Designing a minibinder against an Actinomycetota anti-sigma regulatory factor

This site on an anti-sigma regulatory factor from Actinomycetota posed a problem of mixed chemistry. Its largely helical surface set clusters of carboxylates beside nonpolar side chains, and covering the one without stripping the other of water or partners is difficult. All structures and outcomes here were computed, by predicting each complex and assessing its interface, and none was measured.

Target sequence: MEPSEIVLTIPGSPEFLRLARMAAADAASRVGLTYEEIDDLRIAVDELCFAVMGEDGTGAPLTLVYQIHPGAVSVSGSCPGGGLAPVQSELSRTIVAAVVDEHELGQREGTRCFRLLKRGTEQEANATG

Starting binder, 92 residues: MKKFNIKELFHLIRLPEDNRYESLEKIVKALERGEPVDEEIKALFSYAIRVLKKVARRLKSSGNSEKVKKFKKDSKEEMELVRELLKELKNQ

Predicted starting complex, target first:
């Protein structure tokens, strides 16, 4: 059985990231993530979207794919980058690592991309007690 | 009055609206003139502090003191800048 999938394409400009955050919150809500976990996901989506968009002014579209799994949400994003690798500060990298369970940031054939995974507390809470 | 570099602020202030750069410019000019800045703007500056504190708390809970030290070092300038902005806004 394939996971539910939401695909969103928006202009690659900061003013449209509210839509990306709203879609993330909706996906997280459907799998029963807590308010704190939804906040975590939104923080990571912000940081990674900024990393793949780069500096303002290109206008290249940002494409996001949200996948809803049992107890988890994964998000993939891509933005054409004209051959330039995404730029992410050490601080931004640390923020993302602290709020999601898995993440990757890179590029392929001129397209900047990221992937993240956020799991719900039940999976981790049962492991640590 | 302190002079603020708008480009340094760009990554710290998570404005939910479009025209983030223009909004930051208005905030900086208002602060330089000693003019009051509205509470919505103050809330956005506080967001940056909230995120940094959340990350610090989680790193501390992990028991990894090297990561905590690195995070404090990496975020020091950003935290100082945001604290200065919040201090200026509170004094309005």
């Amino acid at each position: 059985m394939e996971p539910s999938e939401i695909v969103l394409t928006i202009p690659g400009s900061p003013e449209f990231l509210r839509l990306a955050r709203m879609a993330a919150a909706d996906a997280a809500s459907r799998v029963g993530l807590t308010y704190e976990e939804i906040d975590d996901l939104r923080i990571a989506v912000d940081e990674l979207c900024f990393a793949v968009m780069g500096e303002d002014g290109t206008g290249a579209p940002l494409t996001l794919v949200y996948q809803i799994h049992p107890g988890a949400v994964s998000v993939s994003g891509s933005c054409p980058g004209g051959g330039l690798a995404p730029v992410q500060s050490e601080l931004s990298r640390t923020i993302v690592a602290a709020v999601v369970d898995e993440h990757e940031l890179g590029q392929r054939e001129g397209t900047r991309c990221f992937r993240l995974l956020k799991r719900g507390t039940e999976q981790e809470a049962n492991a640590t007690g | 009055m302190k002079k603020f570099n708008i480009k340094e602020l760009f990554h710290l202030i998570r404005l939910p609206e479009d025209n983030r750069y223009e909004s930051l410019e208005k905030i900086v000019k208002a602060l330089e003139r000693g003019e009051p800045v509205d509470e919505e703007i103050k809330a956005l500056f506080s967001y940056a502090i909230r995120v940094l504190k959340k990350v610090a708390r989680r790193l501390k809970s992990s028991g990894n003191s090297e990561k905590v030290k690195k995070f404090k070092k990496d975020s020091k300038e950003e935290m100082e800048l945001v604290r200065e902005l919040l201090k200026e806004l509170k004094n309005q």

In the starting model, the binder's third helix faced target Glu36, Asp39 and Asp40 with Arg50, Lys54 and Arg58, while its fourth helix lay by target Glu90, Leu91 and Thr94. Arg14, in a binder loop, paired with target Asp46 and Glu47. Below, residues are the binder's unless marked as the target's, and each variant was built from and compared with the running best.

F10Y raised predicted affinity. Phe10, in the first helix, had no stable partner, whereas tyrosine rested against target Pro14 and Phe50. The binder shifted, bringing Glu17 and Arg20 to target Arg21 and Asp46 while Val51 and Leu52 eased off target Ile95 and Leu91. The new ring packing probably supplied the gain, though no hydrogen bond accounted for the hydroxyl's role. This became the running best.

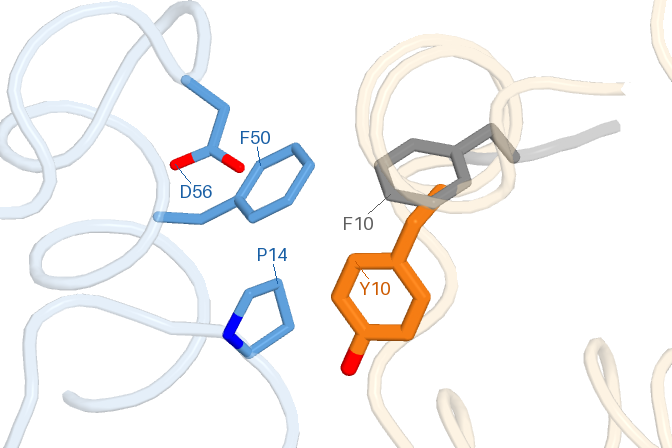
F10Y near target Pro14, Phe50 and Asp56, with the old side chain gray, the new one orange and target residues blue. Throughout, dashed lines are the polar contacts of just the one model drawn; the text counts only contacts that most of the models share.

R14M+V55I+D74S was expected to be a far weaker binder. No reliable complex emerged, so its contacts were unknown. Val55, in the third helix, had fitted against target Ile95 and Ala98, where isoleucine may have been too bulky, but loop residue Arg14 and fourth-helix Asp74 lost their charges at the same time.

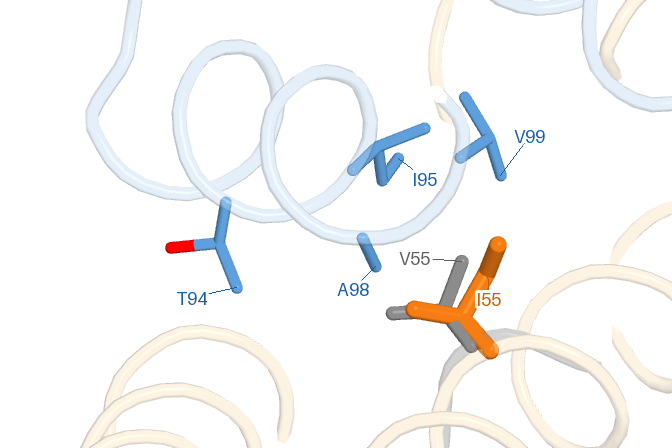
V55I beside target Thr94, Ile95, Ala98 and Val99.

R20M+Y21M+L52I left predicted binding about the same and was not carried forward. Loop residue Arg20 gave up a salt bridge to target Asp46, and second-helix Tyr21 its packing against target Pro14 and Glu15. None of the new side chains held a contact. Those interactions were apparently dispensable, or offset as Arg14 settled against target Glu47 and the positive charge near target Arg21 disappeared.

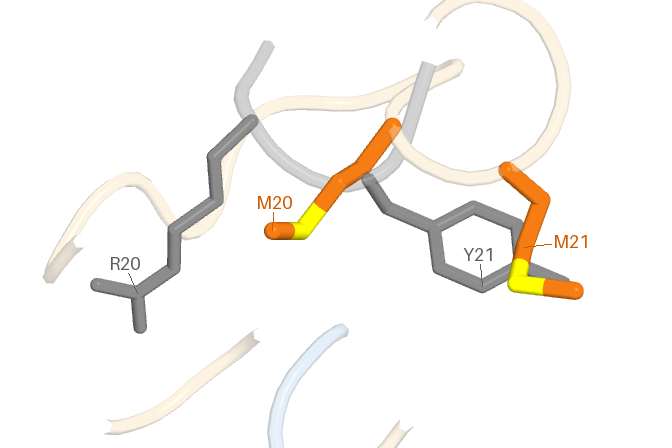
R20M and Y21M, with the old binder overlaid on the new pose and no target residue near enough to draw.

With R14Q+D18E+K70E, predicted affinity fell. Gln14 reached target Phe50 in a shifted pose, but Glu18 lost the aspartate's faint contacts with target arginines, and fourth-helix Lys70 no longer supplied a salt bridge to target Glu90. Reversing a charge opposite that carboxylate was a plausible cost.

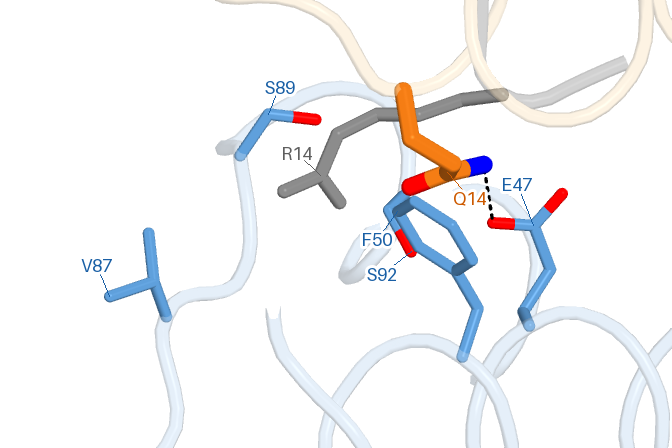
R14Q with target Glu47, Phe50, Val87, Ser89 and Ser92.

K7R+R14P+Y47E was predicted to bind more weakly. The original residues had only grazed target Asp56, Glu47 and Ile43, respectively, and their successors held no contacts as the binder moved. Proline may have restricted the loop, and a third-helix glutamate may have suited the acidic surface poorly.

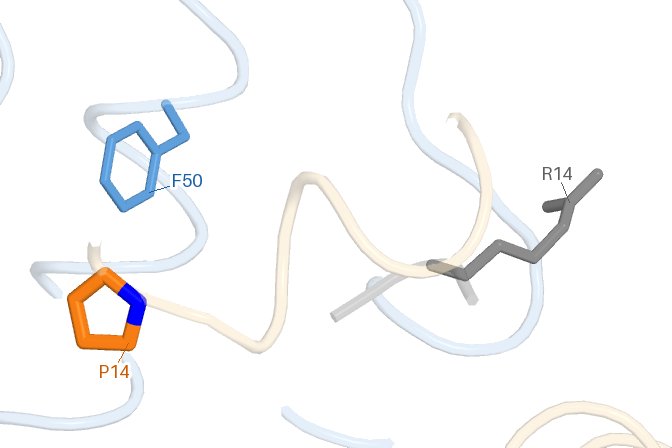
R14P near target Phe50, with the old binder overlaid on the new pose.

For R50A+R58T+S75E, predicted binding was far weaker, and the binder could not be placed with confidence. Arg50 had paired with target Asp39, while Arg58 had bridged target Glu36 and Asp40 and hydrogen-bonded to the backbone of target Ala98. Removing both cations probably undid the charge match, although the new acid at position 75, previously near target Leu91, may have contributed.

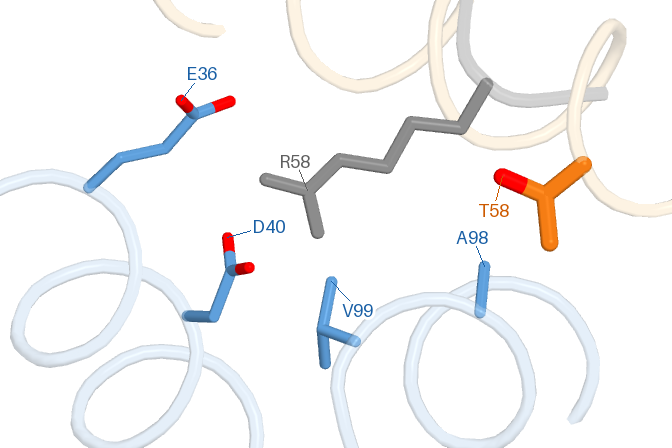
R58T with target Glu36, Asp40, Ala98 and Val99.

Y21K+Y47L+K54N was expected to hurt binding greatly and gave no trustworthy pose. Third-helix Lys54 had formed salt bridges with target Glu36, Asp39 and Asp40, which a short, neutral asparagine cannot do. Since position 21 had already tolerated methionine, Lys54 was the likelier loss, though it was not tested alone.

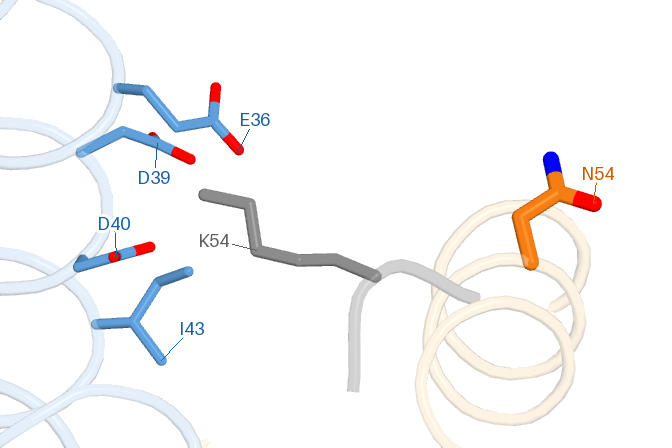
K54N by target Glu36, Asp39, Asp40 and Ile43, with the variant overlaid on the earlier pose.

L52F+F71Y+D74G lowered predicted affinity. Fourth-helix Phe71 had nestled among target Leu91, Thr94 and Ile95, but none of the new residues engaged the target. The binder repositioned, with Phe4 and Glu8 meeting target Leu91. A hydroxyl may have fitted that mostly nonpolar patch badly, and glycine may have loosened the helix.

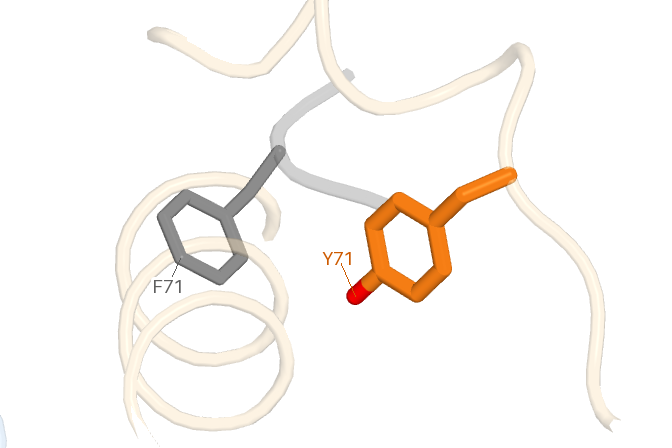
F71Y, with the old binder overlaid on the new pose and no target residue within drawing range.

K7S+Y10I+H11F was expected to be a weaker binder. Within this first-helix cluster, Phe11 kept the histidine's packing on target Phe50 and Ser7 brushed the same ring, but Ile10 lost hold of target Pro14 and Phe50 as the pose changed. That was consistent with a benefit specific to Tyr10.

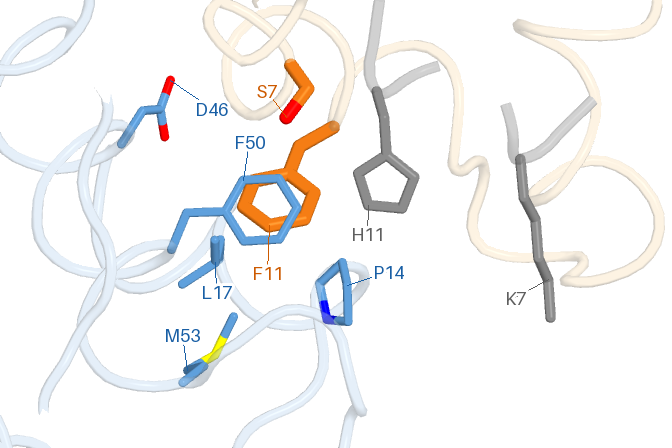
H11F and K7S near target Pro14, Leu17, Phe50 and Met53, with the old binder overlaid on the new pose.

Predicted affinity fell steeply with E8D+R14W+Y47L. Trp14 only skimmed target Glu47, as arginine had, while Asp8 and Leu47 found no partners. The pose shifted, detaching Glu17 and Arg20 from the target. A bulky indole may have disturbed the loop, but the contacts did not explain so large a drop.

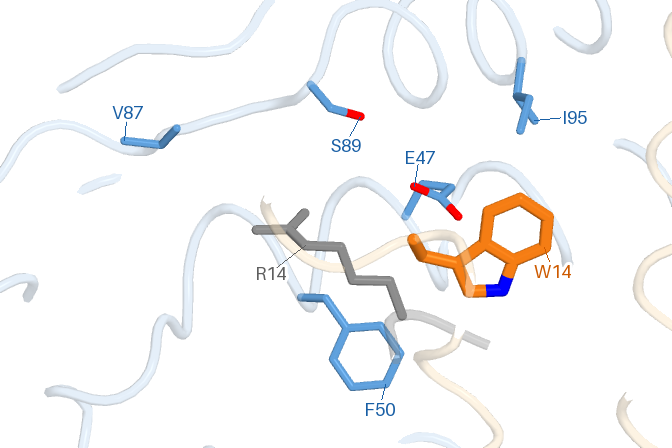
R14W with target Glu47, Phe50, Val87, Ser89 and Ile95.

R20Y+Y21T+L59K was predicted to bind far more weakly, with no dependable structure to inspect. Positions 20 and 21 had surrendered their contacts before without penalty. Suspicion therefore fell on the particular new side chains, including a charged lysine where third-helix Leu59 had lightly touched target Thr94.

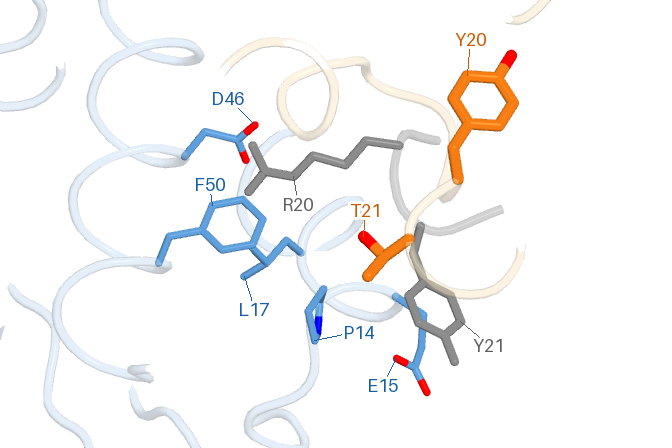
R20Y and Y21T with target Pro14, Glu15, Leu17, Asp46 and Phe50.

V55A weakened predicted binding. Valine had spanned target Ile95 and Ala98, whereas alanine reached only the former, and nearby Arg58 lost its hydrogen bond to the target Ala98 backbone. Renewed packing by Val51 and Leu52 did not compensate. This lone replacement suggested that valine's methyl groups filled useful space.

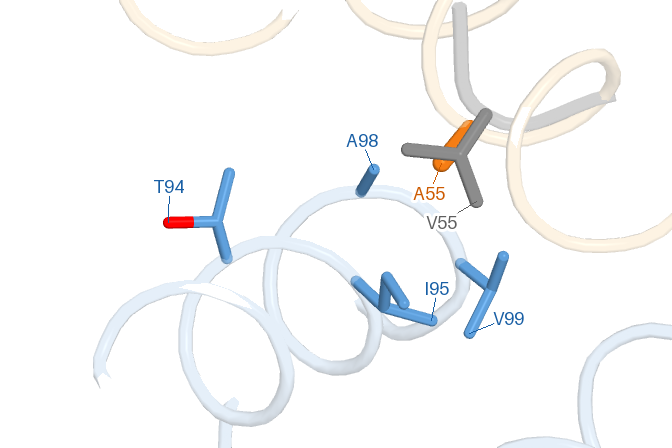
V55A beside target Thr94, Ile95, Ala98 and Val99.

K7R+H11R+R14P was expected to hurt binding. Arg7 gained a hydrogen bond to the backbone of target Gly54, and Arg11 added a salt bridge to target Glu55 while staying on target Phe50. However, the loop carrying Pro14 lost contacts through Glu17 and Arg20. An altered loop may have outweighed the new polar pairs.

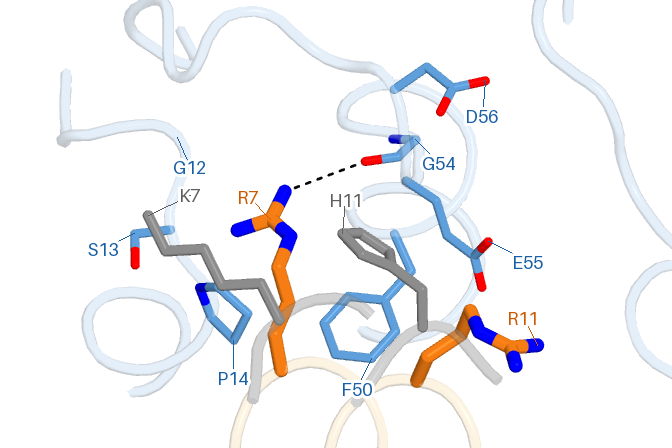
K7R and H11R near target Ser13, Pro14, Phe50, Gly54 and Glu55.

E17N+R20N+V51I was predicted to bind far more tightly and became the running best. The replaced residues themselves explained little. Asn17 lost a backbone hydrogen bond with target Arg21 and only grazed target Asp46, Asn20 held no contact, and Ile51 lay against target Ile43 as valine had. The gains appeared elsewhere: Arg14 formed a salt bridge with target Asp46, Pro16 settled on target Ile95, and His11 met target Glu55. Removing Arg20 may have freed target Asp46 for Arg14 and relieved repulsion from target Arg21, but R20M had brought no gain in its own combination. The asparagines or the larger Ile51 presumably added something, and the credit could not be divided.

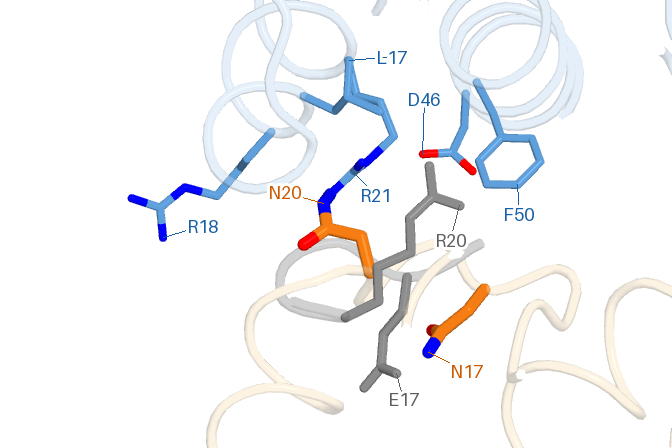
R20N and E17N with target Leu17, Arg18, Arg21, Asp46 and Phe50.

With E8R+P16A+Y21F, predicted affinity dropped sharply. Ala16 lost the proline's contact with target Ile95, Phe21 kept target Pro14 but not target Glu15, and position 8 remained unengaged. In the shifted pose, Tyr10 also left target Pro14. Proline's packing and rigidity may have helped seat the loop.

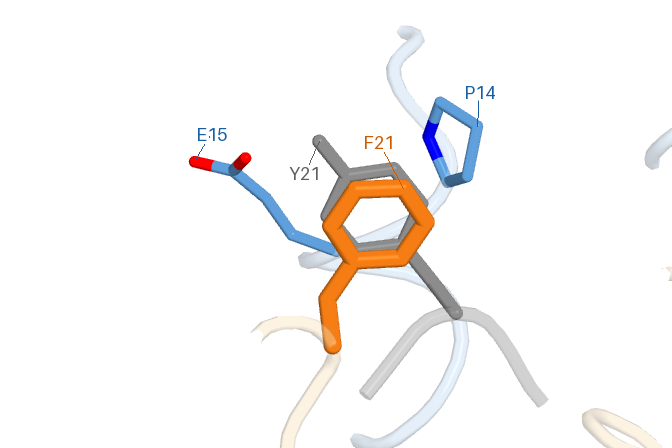
Y21F beside target Pro14 and Glu15.

K7R+H11R+P16A was expected to be a much weaker binder. Arg7 traded a hydrogen bond to target Ser13 for contacts with target Gly54 and Glu55, and Arg11 paired with target Glu47. Meanwhile the binder moved, position 16 again left target Ile95, and Glu22 lost its salt bridge to target Arg18. The recurrence of P16A implicated it without isolating it.

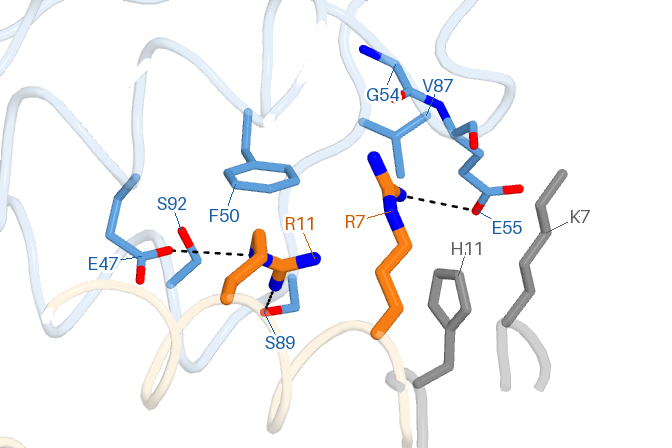
K7R and H11R near target Glu47, Phe50, Gly54 and Glu55, with the old binder overlaid on the new pose.

R58K made predicted binding far weaker. Lysine preserved the salt bridges to target Glu36 and Asp40 and leaned on target Val99, but lost the hydrogen bond to the target Ala98 backbone. The pose shifted, pulling Pro16 from target Ile95 and Tyr21 from target Pro14. Charge alone was evidently insufficient, probably because arginine's broad guanidinium could hold the carboxylates and a backbone carbonyl together.

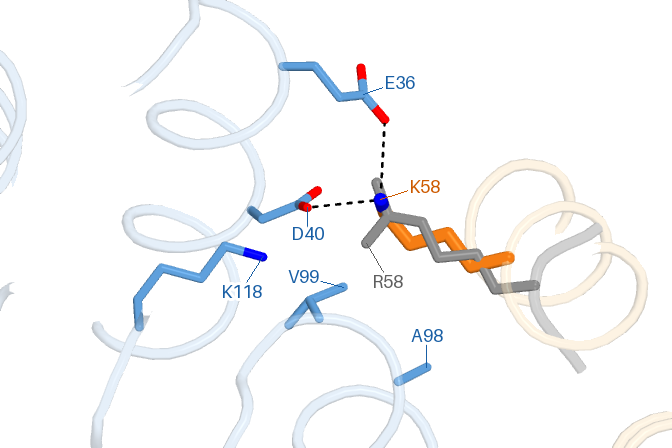
R58K with target Glu36, Asp40, Ala98, Val99 and Lys118.

K7R+E32M+R58Y cut predicted affinity severely and left the binding mode uncertain. Second-helix Glu32 had made no lasting contact, and Lys7 had hydrogen-bonded to target Ser13. Given the R58K result, the likeliest cause was Tyr58, which offered neither arginine's charge nor its hydrogen-bonding geometry.

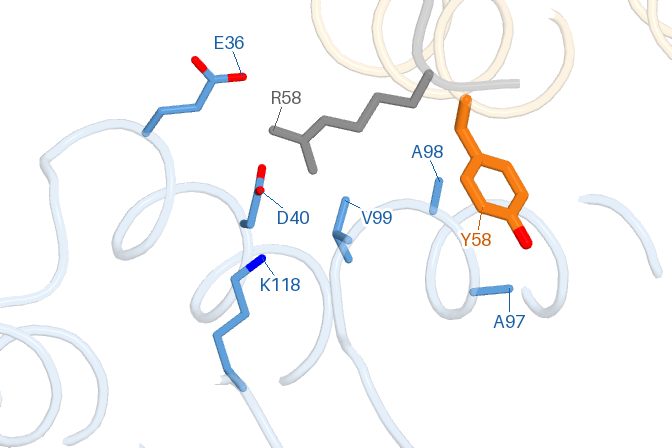
R58Y with target Glu36, Asp40, Ala98, Val99 and Lys118.

H11R+I51V+D74L was predicted to bind much more weakly. Arg11 stayed against target Glu55 but lost target Phe50, Val51 still met target Ile43, and Leu74 replaced a like-charge approach to target Glu90 with packing. Arg14 also lost its salt bridge to target Asp46. The result fitted a preference for His11 or Ile51 without separating them from D74L.

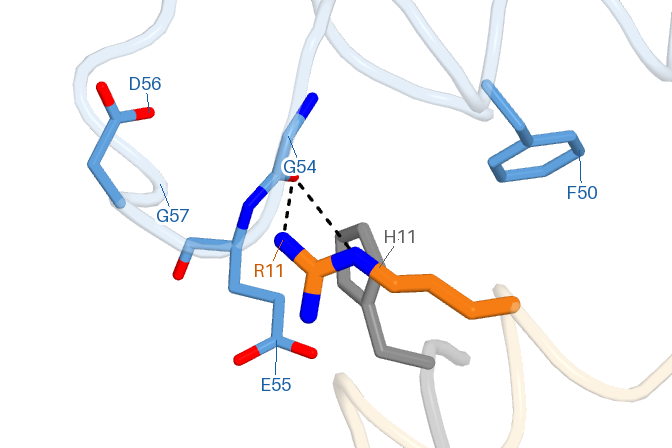
H11R near target Phe50, Gly54, Glu55 and Asp56.

The best design overall carried F10Y+E17N+R20N+V51I. Its interface was modelled with confidence, and its predicted binding was far stronger than that of the start.

Final sequence: MKKFNIKELYHLIRLPNDNNYESLEKIVKALERGEPVDEEIKALFSYAIRILKKVARRLKSSGNSEKVKKFKKDSKEEMELVRELLKELKNQ

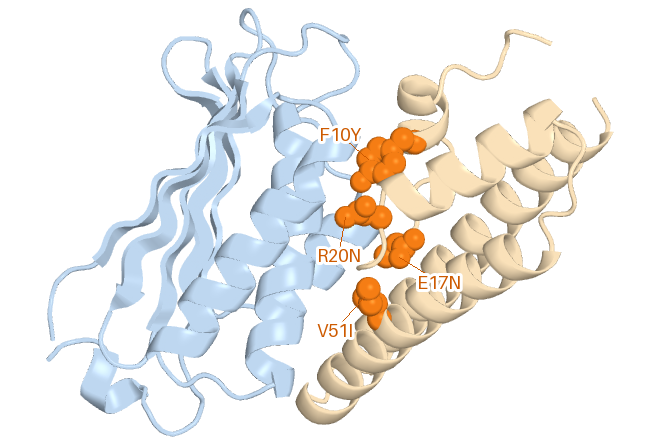
The whole final complex, with the target pale blue, the binder pale orange and side chains that differ from the start as orange spheres.

The predictions favored a basic third helix, with Arg50, Lys54 and Arg58 facing target Glu36, Asp39 and Asp40, and specifically arginine at position 58. Alongside, they favored fitted nonpolar side chains: Ile51 on target Ile43, Val55 on target Ile95 and Ala98, and Phe71 on target Leu91, Thr94 and Ile95. Tyr10 and His11 covered target Phe50, while the loop did best with Arg14 at target Asp46 and Glu47, Pro16 on target Ile95, and neutral asparagines at 17 and 20.

The evidence was cleanest for Tyr10, Val55 and Arg58, whose positions were tested singly. The predictions argued against removing the third helix's cations, shrinking Val55, or replacing Arg14 or Pro16, and variants that gained salt bridges through first-helix arginines still fared worse.